User: The target is a bacterial CheW-like domain-containing protein, possibly just one domain of it: MTLTATAAVRAVRSLLLPITDHLLLLPNAAVAEIIPYEEPDPVAKAPDWMLGMLLWRDRKIPMISFEAICGAPRPVPGPRARLAVINVLEGSQDPPFYALAIQDLPHLVQVEPDGVRVVEVPKTTHPAVRQMVEVYGEFAQIPSLETLEAMVRNVFF

The starting design is an 84-residue minibinder: PERLTKSEVIELLEQERQKVTFKNPYEILEHQHVLIGLLLVIALAEDGDDDDEFEIDLDAPPELVEDDDGRIRFRPRFRFRRRR

A model of the two together, with the target as the first chain:
Amino acid sequence: MTLTATAAVRAVRSLLLPITDHLLLLPNAAVAEIIPYEEPDPVAKAPDWMLGMLLWRDRKIPMISFEAICGAPRPVPGPRARLAVINVLEGSQDPPFYALAIQDLPHLVQVEPDGVRVVEVPKTTHPAVRQMVEVYGEFAQIPSLETLEAMVRNVFF
Amino acid sequence: PERLTKSEVIELLEQERQKVTFKNPYEILEHQHVLIGLLLVIALAEDGDDDDEFEIDLDAPPELVEDDDGRIRFRPRFRFRRRR
Repeated sequence: MTLTATAAVRAVRSLLLPITDHLLLLPNAAVAEIIPYEEPDPVAKAPDWMLGMLLWRDRKIPMISFEAICGAPRPVPGPRARLAVINVLEGSQDPPFYALAIQDLPHLVQVEPDGVRVVEVPKTTHPAVRQMVEVYGEFAQIPSLETLEAMVRNVFF
Repeated sequence: PERLTKSEVIELLEQERQKVTFKNPYEILEHQHVLIGLLLVIALAEDGDDDDEFEIDLDAPPELVEDDDGRIRFRPRFRFRRRR
């Protein structure tokens, strides 16, 4: 029997973030921290999905609801609610972080090429949902991080 | 883990930013991971020399830090080691 060197299988370490009725799928690099839910400071005249401002590591950062972005009611946070602090794609842009309200602790997954597949969606899916997927038997949504960042930025500029 | 200079990290970031189409959802997820990971490396290396080398491991386990208030930090781990 001869052992041959095999090219390393690349897995993307990722998080499934529980939101109301859905899971969001994000790579680990996108998430800076998971913290317990805190009530945000409200922002006058902000869109419904903009829950307010959060003090995190001596910064005020926006807190948003993915459900509300997609047209669902704002969730009422339960005792298991958490915040996922997201690193922005544009690097050192202002704001450099935002918090995503989630309903429970994330699940860690290692996503291999064969572990995730497309789920077909209606054409009326909100642009913040980049792709609906099934990942190891769980239905999840890959958000459009570009869309989320643009929406957050437009609130302040 | 790869050993890269700051200039090489910036080149990889520019190459990754030019990817606009993806064959499958794995590639979308990988793109987000690599892009943000490279940006985080550059941010950490902001005051470094362009010739400094960094050990980068985008697949390292997330750093778990649990405090007394039950906060859990799930951070992507990027190892930086300046070598001269």

Where does it sit?

Reply: Its second helix lies across a largely hydrophobic surface that includes the target's Val12, Pro27, Ala29 and Val111, while its third strand runs beside the target's Ile34. All structures and outcomes here are computed, not measured.

User: What does the first trial, E30D+F74H, do?

Reply: Predicted binding is greatly reduced, and no reliable pose emerges. In the starting design, binder Glu30 rests on target Val12, and binder Phe74 on target Ile34 and Leu108. A shorter acid and a more polar ring may cover these hydrophobic residues less well.

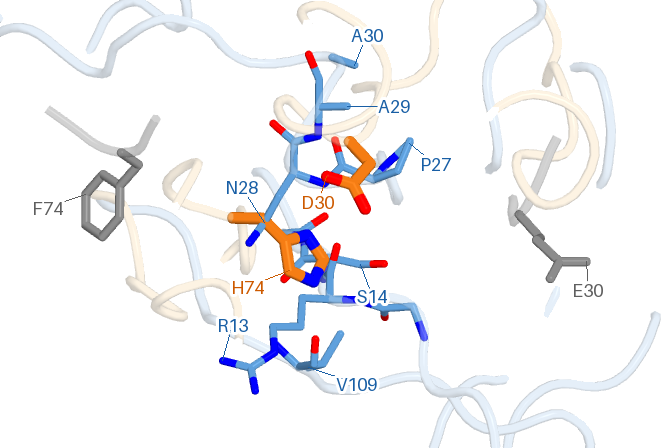
F74H and E30D in superimposed designs near target Val12, Leu15 and Asn28, with old side chains gray, new ones orange and target residues blue. Throughout, dashed lines are the polar contacts of just the one model drawn; the discussion ignores those that don't recur across predictions.

User: What about R17Q+I36R+A60K?

Reply: Predicted affinity falls. Binder Arg36 keeps isoleucine's contacts with target Ala29, Ala30 and Leu89, adding a hydrogen bond to Asn87 and a salt bridge to Glu149. However, binder His33 and Asp59 lose hydrogen bonds to the target backbone, which may outweigh those gains. Binder positions 17 and 60 contribute little contact.

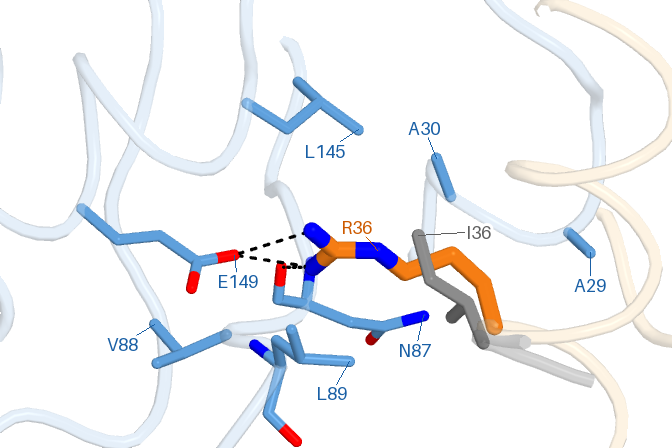
I36R beside target Ala29, Asn87, Leu89 and Glu149.

User: And L35I+P61I?

Reply: Predicted binding is essentially unchanged. Binder Ile35 sits more firmly against target Leu89, and binder Ile61 meets target Arg13 as proline does. Both remain nonpolar, and the starting design is still the current lead.

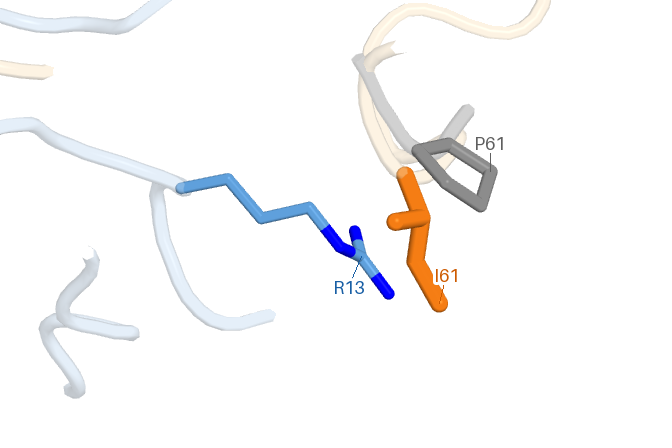
P61I next to target Arg13.

User: How does P25Y+I72L+R73K fare?

Reply: It is far less likely to bind, by the model, which cannot place it reliably. Binder Pro25 normally nestles against target Val116, Arg117, Val118 and Val133, where tyrosine may be too bulky. The strand changes could also disturb the binder's backbone pairing with target Ile34 and salt bridge to Glu33.

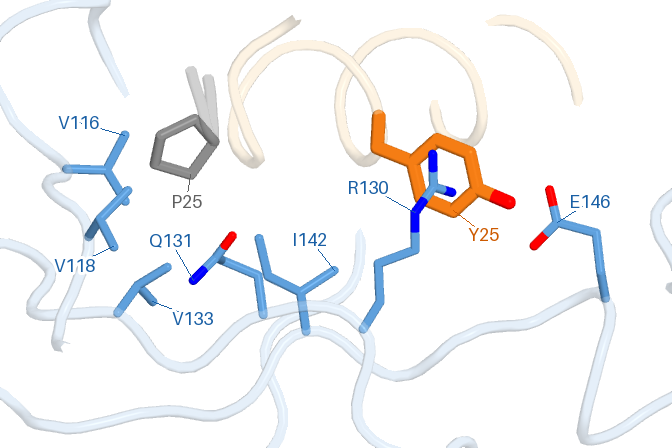
P25Y in superimposed designs, near target Val116, Val118 and Val133.

User: What happens with Y26F+Q32R?

Reply: Predicted affinity falls sharply, with no dependable pose. Phenylalanine lacks the hydroxyl that lets binder Tyr26 hydrogen-bond to the backbone of target Arg10. Arginine puts a charge where binder Gln32 meets target Pro27, Pro143 and Leu145. Neither change can be blamed individually.

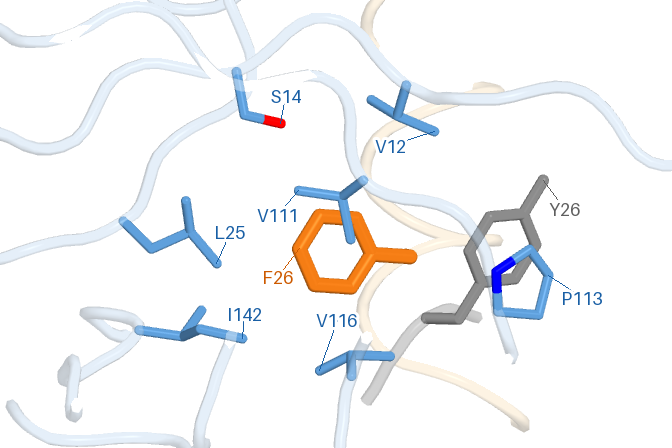
Y26F among target Val12, Val111 and Pro113.

User: And G37N+I72V+R73N?

Reply: This is a poorer predicted binder. Binder Val72 preserves the pairing with target Ile34, but neutral Asn73 gives up the salt bridge to target Glu33. Binder Asn37 only grazes target Ala29, while binder His33 loses its hold on that residue. Either loss could matter.

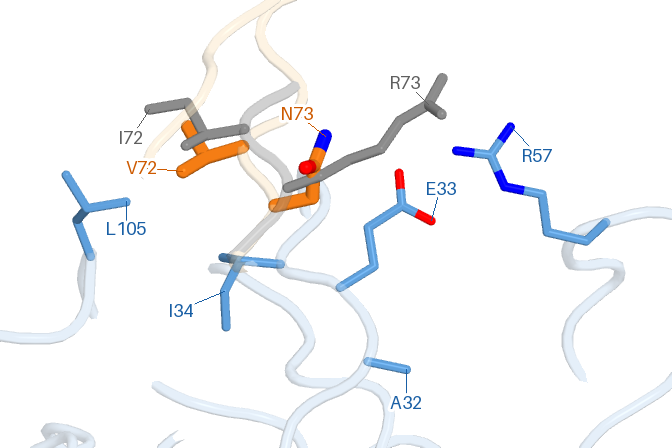
R73N and I72V beside target Glu33, Ile34 and Arg57.

User: What does Y26F+L39Q+D59N give?

Reply: Predicted binding is improved, making this the current lead. Binder Phe26 loses tyrosine's hydrogen bond but lies against target Arg10 and Ala11 as well as Val12, Val111, Glu112 and Pro113. Binder Gln39 trades leucine's nonpolar contact for hydrogen bonds to the backbone of target Leu89 and Gly91. Binder Asn59 adds bonds to the backbone of target Ala11 and Arg13.

Both amides can donate hydrogen bonds, unlike the side chains they replace, which may explain the gain even as binder Ile72 loses its strand pairing. All three changes carry forward.

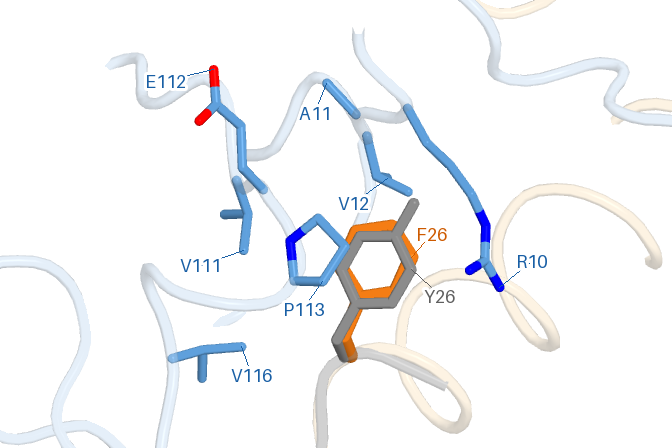
Y26F with target Arg10, Ala11, Val12 and Pro113.

User: On that background, what about I36N+F74Y?

Reply: Predicted affinity falls. Binder Asn36 hydrogen-bonds to the backbone of target Asn87, and binder Tyr74 to target Asn28, but binder Glu30 loses its bond to target Thr4. The new bonds may not repay the cost of putting polar groups beside target Leu89 and Ile34.

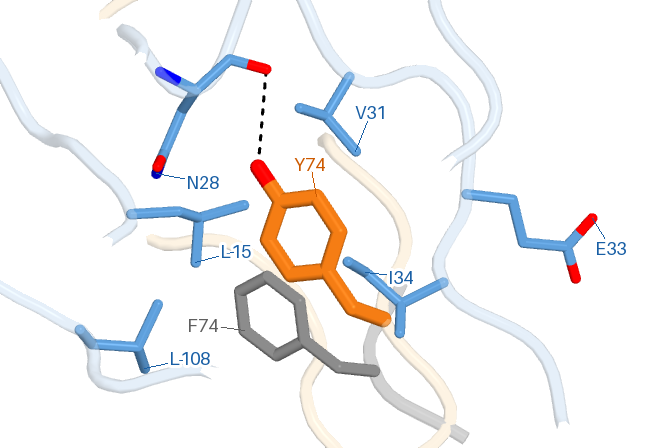
F74Y among target Leu15, Asn28, Ile34 and Leu108.

User: And Q32R+H33F+F74Y?

Reply: The result is a much poorer predicted binder, and it sits differently on the target. Binder Arg32 gains a salt bridge to target Glu146, but binder Phe33 cannot make histidine's hydrogen bond to the backbone of target Ala29. Binder Tyr74 still touches target Ile34, while losing the backbone pairing and the contacts with Leu15 and Leu108.

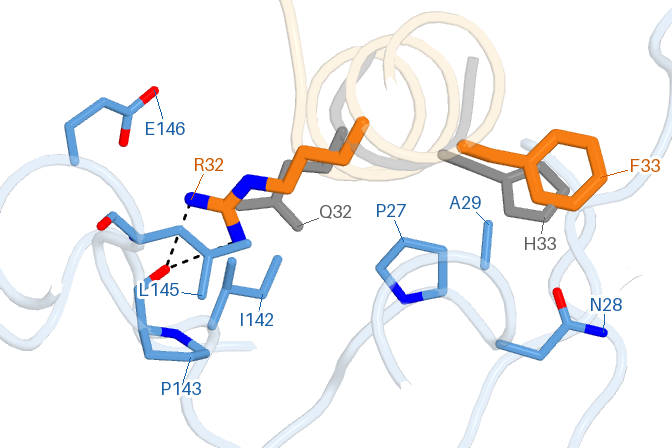
Q32R and H33F near target Pro27, Ala29 and Glu146.

User: What comes of E30M+G37T+D50P?

Reply: Predicted binding is greatly reduced. Binder Met30 touches target Val9 and Val12 but lacks glutamate's hydrogen bond to Thr4 and salt bridge to Arg10. Binder His33 also lets go of target Ala29. These losses are plausible causes, although binder Thr37 and Pro50, with little or no target contact, might affect the fold.

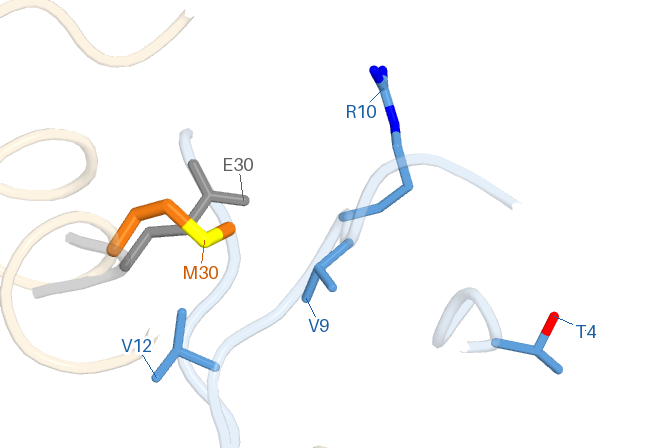
E30M beside target Thr4, Val9, Arg10 and Val12.

User: How about L4Y+Q32R+L58Y?

Reply: By the model, it is much less likely to bind. The binder moves, and none of the new side chains stays in contact with the target. Binder Leu58 normally rests against target Leu3, which binder Leu4 also brushes. Tyrosines may fit poorly there, but the contacts do not show what triggers the move.

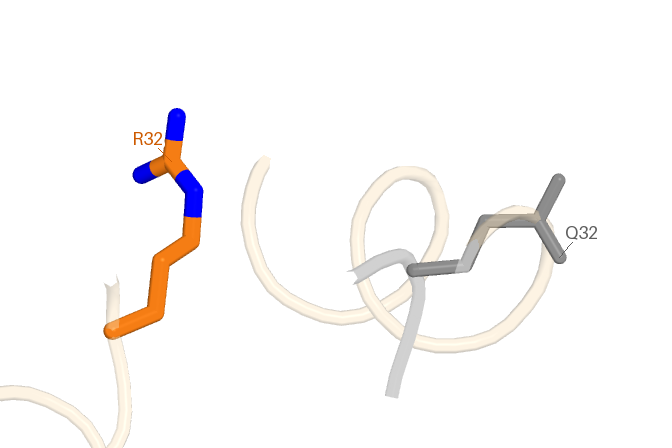
A close-up of Q32R, with the old binder laid onto the new pose.

User: What about just H33F+F74Y?

Reply: Predicted affinity falls steeply, so this pair does harm even without Q32R. Binder Phe33 again lacks the bond to target Ala29, and binder Tyr74 loses target Leu108 and the pairing with Ile34. Binder Glu30 also loses both polar links, suggesting that the disturbance spreads along the helix.

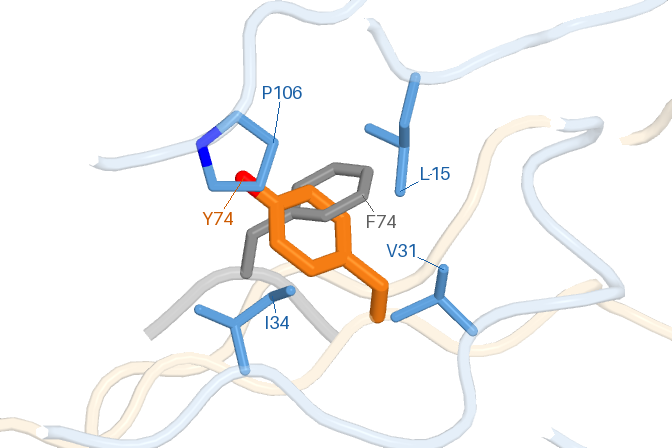
F74Y in superimposed designs, near target Leu15, Val31 and Ile34.

User: And E2L+Q32T?

Reply: Predicted binding is about the same, so the current lead stays. Binder Leu2 loses glutamate's contact with target Leu3. The shorter binder Thr32 keeps target Pro27 but no longer reaches Leu145 or the Pro143 backbone. Those contacts appear dispensable in this setting.

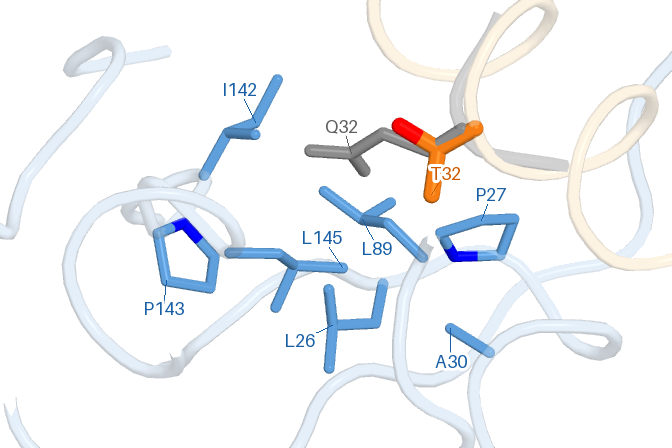
Q32T near target Pro27, Pro143 and Leu145.

User: What does P25W+E27W do?

Reply: It gives a far poorer predicted binder, without a trustworthy pose. Binder Glu27 only skims target Arg10, whereas binder Pro25 sits against the target's valines. Crowding by tryptophan at position 25 would fit the tyrosine result, though neither is tested alone.

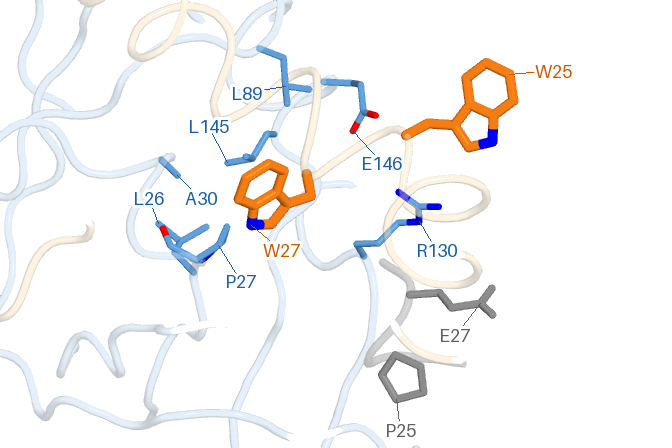
P25W and E27W in superimposed designs, with target Pro27, Arg130 and Leu145.

User: And E8Q+P25V+L58Y?

Reply: Predicted binding is reduced. Binder Val25 keeps proline's contacts and adds target Gln131, while binder position 8 stays clear of the target. Binder Tyr58 loses leucine's contact with target Leu3, and binder Glu30 its bond to target Thr4, so the cost may lie at the target's N-terminus.

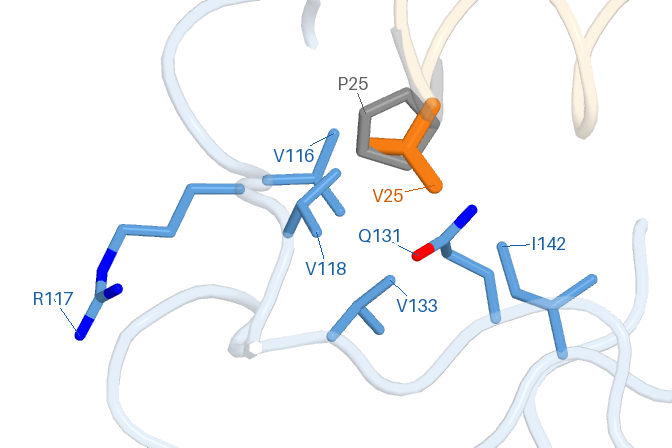
P25V against target Val116, Val118, Gln131 and Val133.

User: How does Q32R+G70E fare?

Reply: Predicted affinity rises, and this becomes the current lead. Binder Arg32 keeps glutamine's contacts with target Pro27, Pro143 and Leu145 and adds a salt bridge to Glu146, despite the nearby positive charge of target Arg130. Binder Glu70 reaches target Pro36, which glycine does not, and binder Ile72 pairs with target Ile34 again.

The salt bridge and restored pairing may both help. Since Q32R also appears in three much poorer predicted binders, its value probably depends on the accompanying changes.

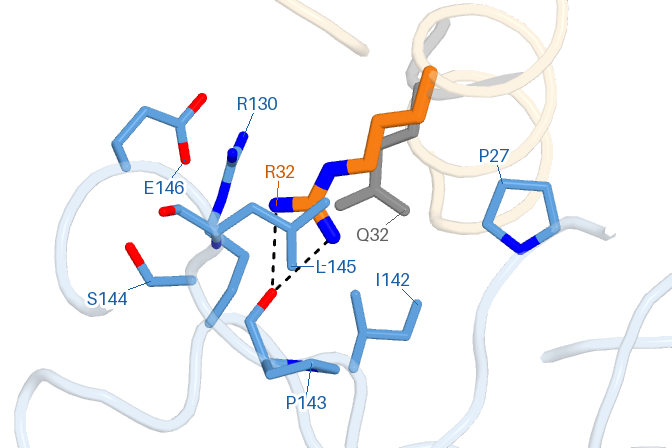
Q32R with target Pro27, Arg130, Pro143 and Glu146.

User: What about P25L+V34F+A60W?

Reply: Predicted binding is greatly reduced, and the placement is uncertain. Leucine may crowd the target valines around binder position 25. Binder Val34 and Ala60 hardly meet the target, so large rings there could instead disrupt the binder's own packing.

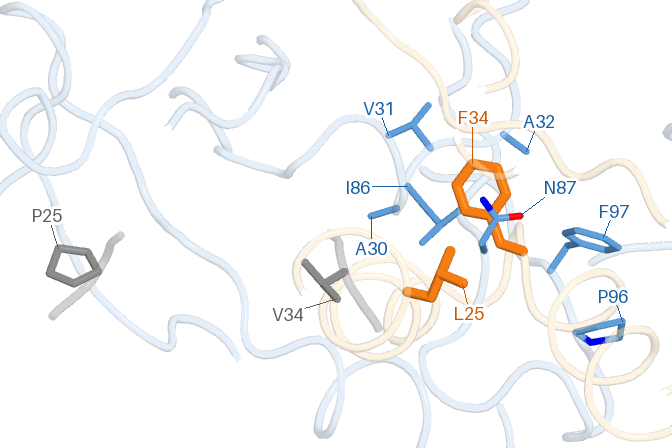
P25L and V34F in superimposed designs, with target Ala30, Val31 and Asn87.

User: Which design is best overall?

Reply: The one carrying Y26F+Q32R+L39Q+D59N+G70E is a far better predicted binder than the start, with a confidently modelled interface. It includes Y26F+Q32R, a pair that sharply lowers predicted affinity when added alone to the starting design.

Its sequence is: PERLTKSEVIELLEQERQKVTFKNPFEILEHRHVLIGLQLVIALAEDGDDDDEFEIDLNAPPELVEDDDERIRFRPRFRFRRRR

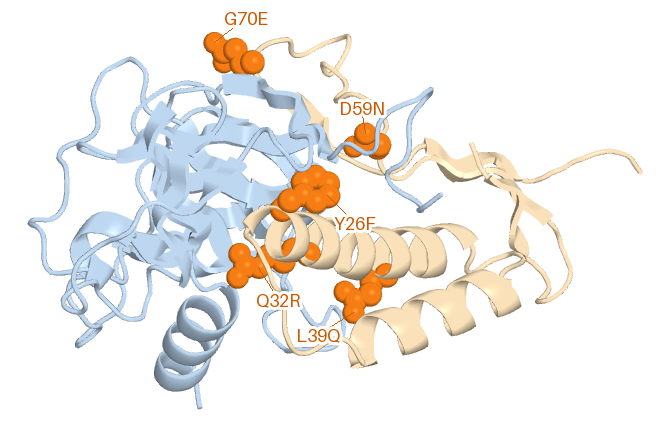
The final complex, with the target pale blue, the binder pale orange and side chains that differ from the start as orange spheres.

User: So what does this target want from a binder?

Reply: The predictions favor a helix with a nonpolar core: compact Pro25 against target Val116 and Val118, aromatic Phe26 and aliphatic Leu29 around target Val12 and Val111, and Ile36 against target Leu89. Binder Leu58 covers target Leu3. The binder's third strand pairs with the target's, setting Phe74 against target Ile34 and Leu108.

Around that core, they favor polar side chains with specific partners: binder Glu30 for target Thr4 and Arg10, Arg73 for target Glu33, and His33, Gln39 and Asn59 for the target backbone. Binder position 32 is more permissive, with arginine reaching target Glu146 in the best design, alongside Glu70 on target Pro36.

They disfavor bulky residues at binder position 25, tyrosine at 58, polar replacements at 36 and 74, and replacing Glu30 or His33. Every trial combines changes, so these preferences are inferences that may shift with the surrounding sequence.